A tyrosine on a surface loop is the landmark of this site on ClpS, the bacterial adapter protein of the ATP-dependent Clp protease. The binder is a nanobody, numbered sequentially along its chain, as is the target. Every structure and outcome here is a computed prediction, untested by experiment.

Target: MSEWQQDPQHDFESHVEEDLQEPPMYKVLLHNDDYTTMDFVVEILQRVFNKSHSEAVRIMLNVHHNGIGVCGIYPAEVAETKVAMVHHLARQNGYPLRCSMEEA

Starting nanobody: QVQLVESGGGLVRPGGSLRLSCAASGSTSRIVAMGWYRQAPGKQRELVARITDDGSTVYADSVKGRFTISRDNAKNAVYLQMNSLKPEDTAVYYCNAIAKIGYPVDYWGQGTQVTVSS

Predicted starting complex, target first:
């Protein structure tokens, strides 16, 4: 058997693994406004972010009281999709609800 | 507390028009938006139109160019002029108000039936 230490594919894979880091993770945030109702925010958190009712209520209250609430933490592509979904649903219902993402 | 009373529904032929009215009473000083939703049998309730206290309006894509929402601030009333009606506009139409009592909360009317058919 030849020694695998001189296999260029193994050296590449080892180097790649050594250079790879966990992908950057992003918080997805909801922002308070004067028009988006609490029931709609809870609905969004359940439908888009798969929160239980009690978790959705807690986050909704954070949005109301603190101005922002964290909906979850995701890789960039997933976070972007969640932001787009929230904006689409909010605008279909005539709400100015804003969703954003920031590196965790 | 806010109470909403709708009127103006009815039966109309395709291509016809109707005007819906909704009057708000009670604690109306906190109302920040009023609007209309509709629900057809077996479907989810959907937004039709909304007007905010700054006069901004939003319409569902399916009704743009045919429906017009307007407001009379002195009467705390909102109106929906519905032109070029189609059978797919058949639904119960609900008046909605958003009042900010600490945080924004929905109030709903009992609904008025709109039927568009030959």
């Amino acid at each position: 058997m030849s020694e695998w230490q001189q296999d260029p594919q193994h050296d590449f894979e080892s180097h790649v693994e050594e250079d790879l880091q966990e992908p950057p993770m992003y918080k997805v945030l909801l922002h308070n406004d004067d028009y988006t109702t609490m029931d709609f925010v809870v609905e969004i958190l359940q439908r888009v972010f798969n929160k239980s009712h009690s978790e959705a209520v807690r986050i909704m209250l954070n949005v109301h009281h603190n101005g922002i609430g964290v909906c979850g933490i995701y890789p960039a592509e997933v976070a972007e999709t969640k932001v787009a979904m929230v904006h689409h649903l909010a605008r279909q219902n005539g709400y100015p609800l804003r969703c954003s993402m920031e590196e965790a | 507390q806010v109470q909403l009373v709708e009127s103006g529904g009815g039966l109309v032929r395709p291509g016809g028009s109707l005007r819906l009215s909704c009057a708000a009473s009670g604690s109306t000083s906190r109302i920040v938006a009023m609007g209309w939703y509709r629900q057809a049998p077996g479907k989810q309730r959907e937004l039709v139109a909304r007007i905010t206290d700054d006069g901004s309006t939003v319409y569902a894509d399916s009704v743009k160019g045919r429906f017009t929402i307007s407001r009379d601030n002195a009467k705390n009333a909102v109106y929906l002029q519905m032109n070029s009606l189609k059978p797919e506009d058949t639904a119960v139409y609900y008046c909605n108000a958003i009042a900010k009592i600490g945080y924004p909360v929905d109030y709903w009317g009992q609904g008025t039936q709109v039927t568009v058919s030959s």

That tyrosine is the target's Y35, in a loop running from D33 to T37. The nanobody's CDR1 and CDR2 meet its side chain, while CDR3 follows the loop to the helical residues M38 and H64. CDR2 and the framework also reach the target's N93 and G94. Each design is built on the best so far, called the reference, and compared with it.

The first design is G102T/Y103W, in CDR3. Predicted direction for binding: sharply downward. In the reference, G102 grazes the target's H64, and Y103 rests against M38 and H64. Both mutations add bulk here, but the variant has no reliable pose, and the pair alone can't tell us which matters.

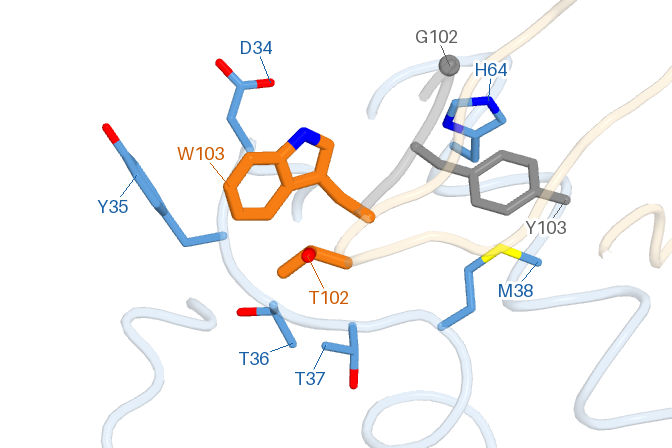
G102T/Y103W near the target's D34 to M38 and H64, with old side chains gray, new ones orange and target residues blue. Each close-up shows one of several predicted models, with close polar atoms joined by dashes; the text goes by what most predictions agree on, which may be fewer bonds.

If I had to sum up the prediction for G102N in two words, they'd be much worse. The variant can't be placed with confidence. Glycine's slight contact with H64 hardly explains that, but the loop may need a backbone shape that glycine adopts more easily than other residues.

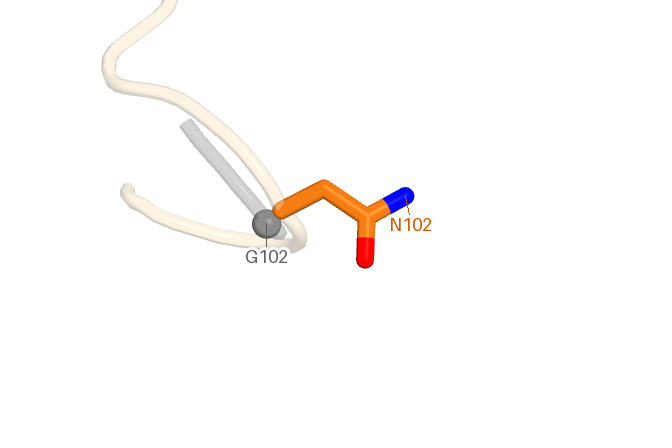
G102N, with no target residue close enough to be drawn.

The computed verdict on R50M/K100N is greatly reduced binding. In CDR2, R50 hydrogen-bonds to the backbone of the target's N93 and G94, and in CDR3, K100 forms a salt bridge with D34. Methionine can't donate those hydrogen bonds, and asparagine has no charge. Either loss could explain why no dependable pose emerges.

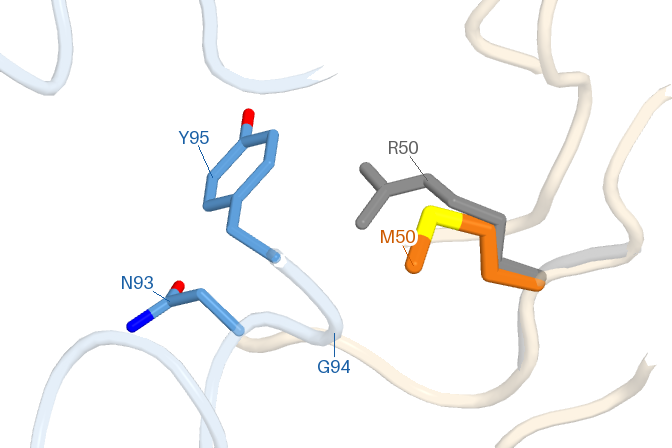
R50M laid onto the reference pose, beside the target's N93, G94 and Y95.

The complex with the G102T variant is predicted to bind far less tightly than the reference, and its arrangement is uncertain. So this mutation is enough to do the damage without Y103W. With both threonine and asparagine faring badly, the spot beside the target's H64 seems to need glycine's small size or flexibility.

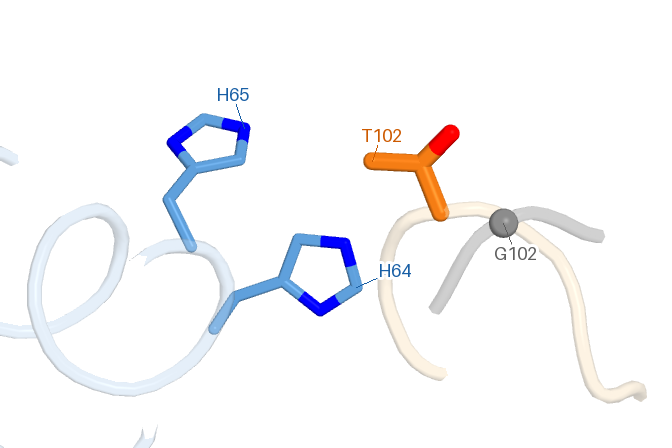
G102T laid onto the reference pose, near the target's H64 and H65.

For the T52L variant, the modelled interface binds better. This CDR2 position lies against the target's Y35 before and after, and leucine's longer, nonpolar side chain probably covers the ring more fully. The binder's D53 also settles against Y35, though R50 loses its hydrogen bond to G94. T52L joins the reference.

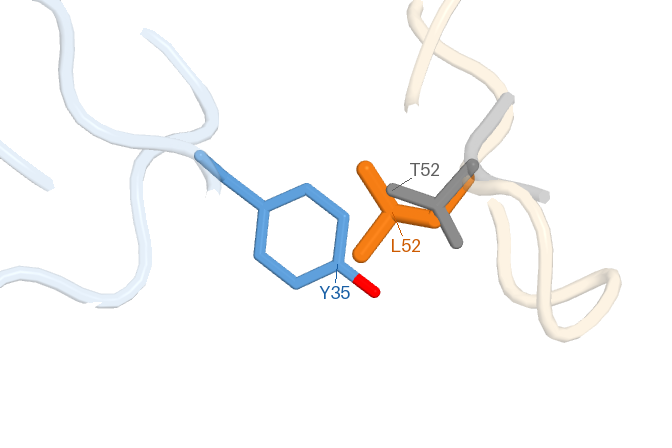
T52L beside the target's Y35.

Next is K100F/P104L, and predicted binding falls steeply, with no trustworthy pose. The binder's P104 nestles along the target's D34 to T37, and its backbone hydrogen-bonds to that of M38. Leucine may fit that spot poorly, while phenylalanine at 100 gives up the salt bridge to D34. The two effects can't be separated.

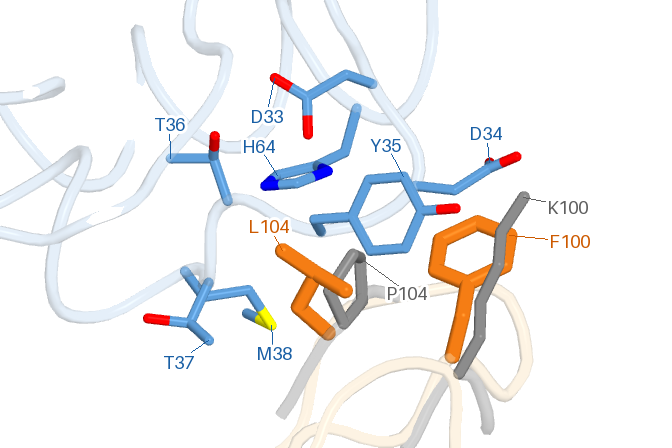
K100F/P104L laid onto the reference pose, by the target's D33 to M38 and H64.

In short, R50N/P104G is predicted to be much worse, and its placement is unresolved. Asparagine may be too short to reach the target's N93 backbone as R50 does. Glycine removes the proline ring that lies along the target's loop and probably loosens CDR3. Either could be responsible.

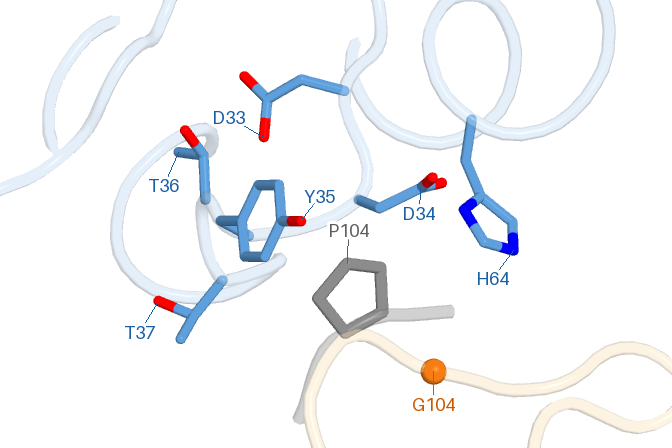
P104G next to the target's D33 to T37 and H64.

The verdict on L52I is a large drop in predicted binding. Leucine leans on the target's Y35, while its isomer yields no credible pose. Branching next to the backbone can't be the whole reason, since the original threonine branches there too. Exact shape seems to matter, in a way the contacts don't explain.

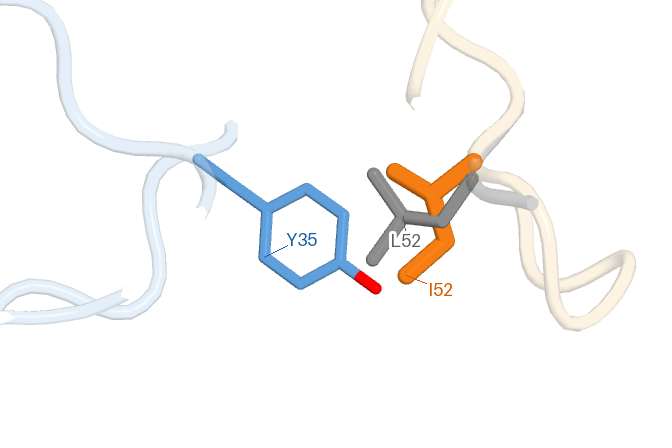
L52I beside the target's Y35.

With I98W, the complex is expected to bind far less tightly than the reference. I98, in CDR3, sits against the target's Y35 and T37. Tryptophan gives no convincing pose, plausibly because its double ring is too large for that space.

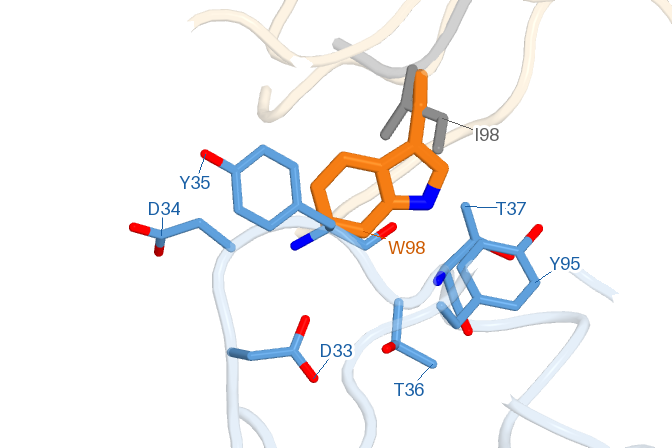
I98W laid onto the reference pose, near the target's D33 to T37 and Y95.

For A33E/L52N, the modelled interface binds much worse and has no settled geometry. The binder's A33, in CDR1, just brushes the target's Y35, and L52 lies against it. Together the mutations put a charge and a polar amide beside an aromatic ring that seems to prefer nonpolar company, though neither is tested alone.

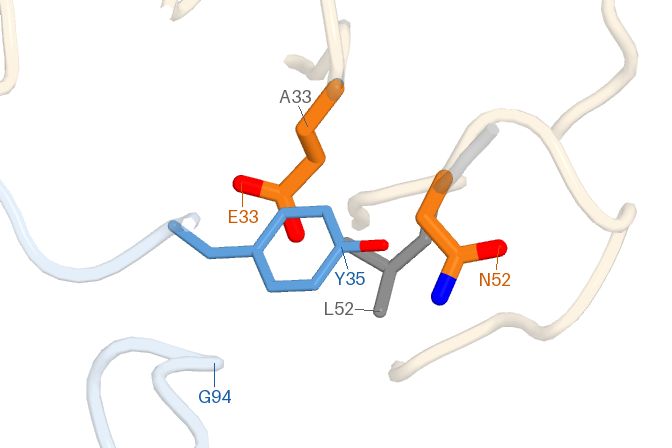
A33E/L52N laid onto the reference pose, by the target's Y35 and G94.

Then comes I98D/P104L. Predicted direction: far downward, without a reliable pose. Aspartate replaces the nonpolar contact with the target's Y35 and T37 and brings negative charge toward an already acidic loop. Leucine again displaces the closely fitted proline, so the cause stays ambiguous.

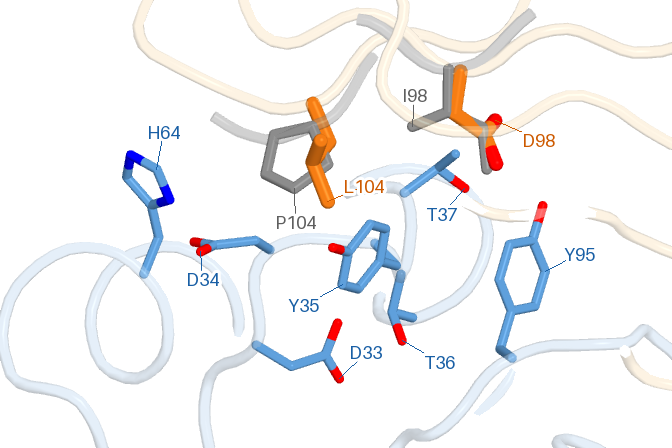
I98D/P104L near the target's D33 to T37, H64 and Y95.

My one-word summary of the prediction for P104N is better. Asparagine keeps the backbone hydrogen bond to the target's M38 and stays against Y35 and T36. It also hydrogen-bonds to the backbone of D33, D34 and T36, which proline's side chain cannot do, and that probably explains the gain.

Elsewhere, the binder's framework Y37 gains a hydrogen bond to the target's N93. The binder's D53 and K100 fit less snugly against Y35 and D34, respectively, and its D106 loses a hydrogen bond to T37. P104N is carried forward.

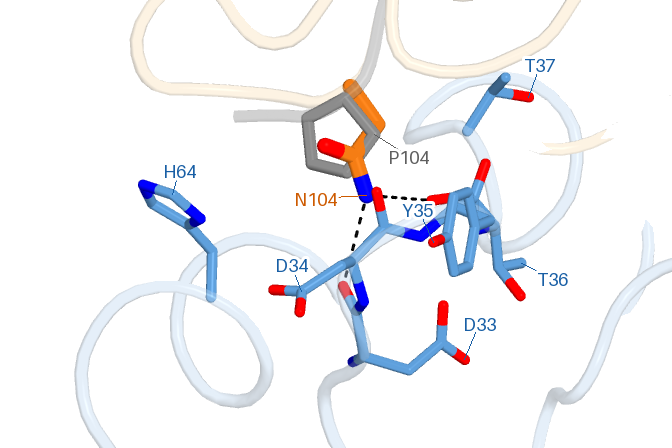
P104N alongside the target's D33 to T37 and H64.

The computed verdict on R30S is essentially unchanged binding. Neither arginine nor serine at this CDR1 position makes lasting contact with the target. The binder's I98 picks up a contact with the target's Y95, to no clear benefit, and the reference keeps R30.

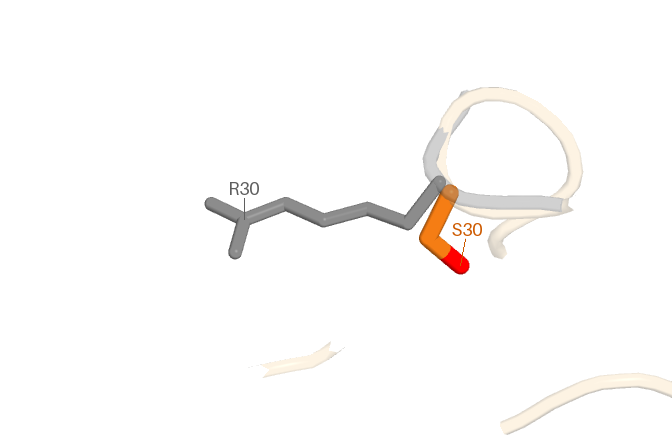
R30S, with no target residue near enough to be drawn.

The N104M/D106K complex is predicted to bind far less tightly than the reference, and its pose is in doubt. Methionine can't reproduce asparagine's side-chain hydrogen bonds to the target's loop, while lysine reverses the charge of a CDR3 residue touching the target's T37. Either or both may matter.

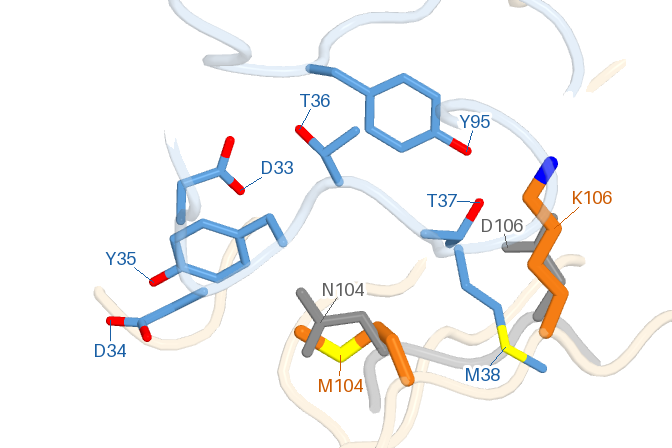
N104M/D106K laid onto the reference pose, by the target's D33 to M38 and Y95.

For D54T/Y103V, the interface is expected to bind better. In CDR2, D54 has no steady contact, whereas threonine lightly touches the target's Y35. At 103, valine keeps tyrosine's contacts with M38 and H64 but gives up one with L61, so an aromatic ring appears unnecessary. These small shifts don't reveal which mutation helps, and both enter the reference.

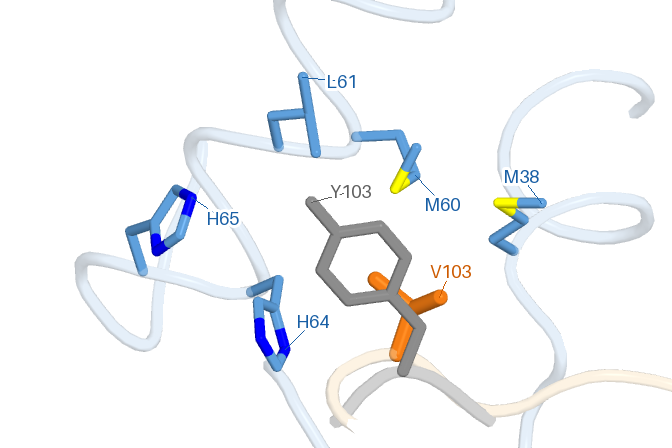
Y103V among the target's M38, M60, L61, H64 and H65.

With I98W/N104L, predicted binding heads sharply downward, and the nanobody lands in a different pose. I98 and N104 hold the target's Y35 loop in the reference. Now W98 meets the target's V57, R58 and L61, while L104 meets R58, L61 and N62, with a backbone hydrogen bond to R58. These contacts apparently make a poor substitute for the original grip.

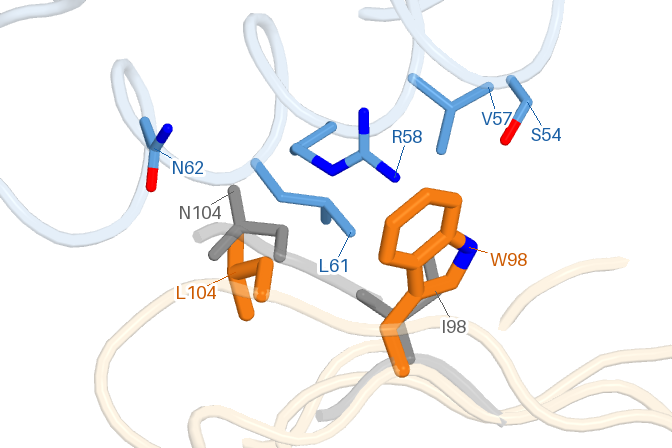
I98W/N104L by the target's S54, V57, R58, L61 and N62, with the old binder laid onto the new pose.

The best design overall carries T52L/D54T/Y103V/P104N. It is predicted to bind far better than the starting nanobody, and its interface is modelled with confidence.

Final nanobody: QVQLVESGGGLVRPGGSLRLSCAASGSTSRIVAMGWYRQAPGKQRELVARILDTGSTVYADSVKGRFTISRDNAKNAVYLQMNSLKPEDTAVYYCNAIAKIGVNVDYWGQGTQVTVSS

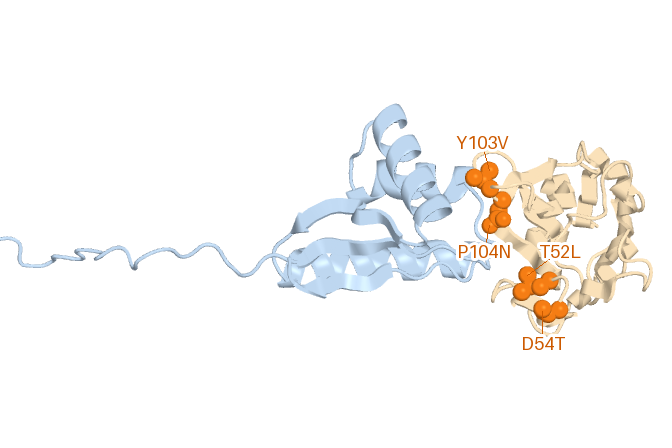
The final complex, with the target pale blue, the binder pale orange and side chains that differ from the start as orange spheres.

The predictions favor a binder that surrounds the target's Y35 with well-fitted nonpolar side chains: V32, I98 and leucine specifically at 52, with D53 adding a hydrogen bond. Along the same loop, they favor asparagine at 104, which hydrogen-bonds to the backbone of the target's D33, T36 and M38. Next door, glycine is preferred at 102, and valine at 103 suffices to cover the target's M38 and H64.

Around the edges, the best design keeps K100's positive charge opposite the target's D34 and D106 against T37. Its Y37, L47 and R50 hold the target's N93, and its V58 rests on G94. Designs replacing R50, K100 or D106 all fare badly, though always with a second mutation.

The clearest things to avoid, by these predictions, are threonine or asparagine at 102, isoleucine at 52 and tryptophan at 98. Leucine, methionine or glycine at 104 and new negative charges beside the target's Y35 look risky too, on the weaker evidence of paired mutations.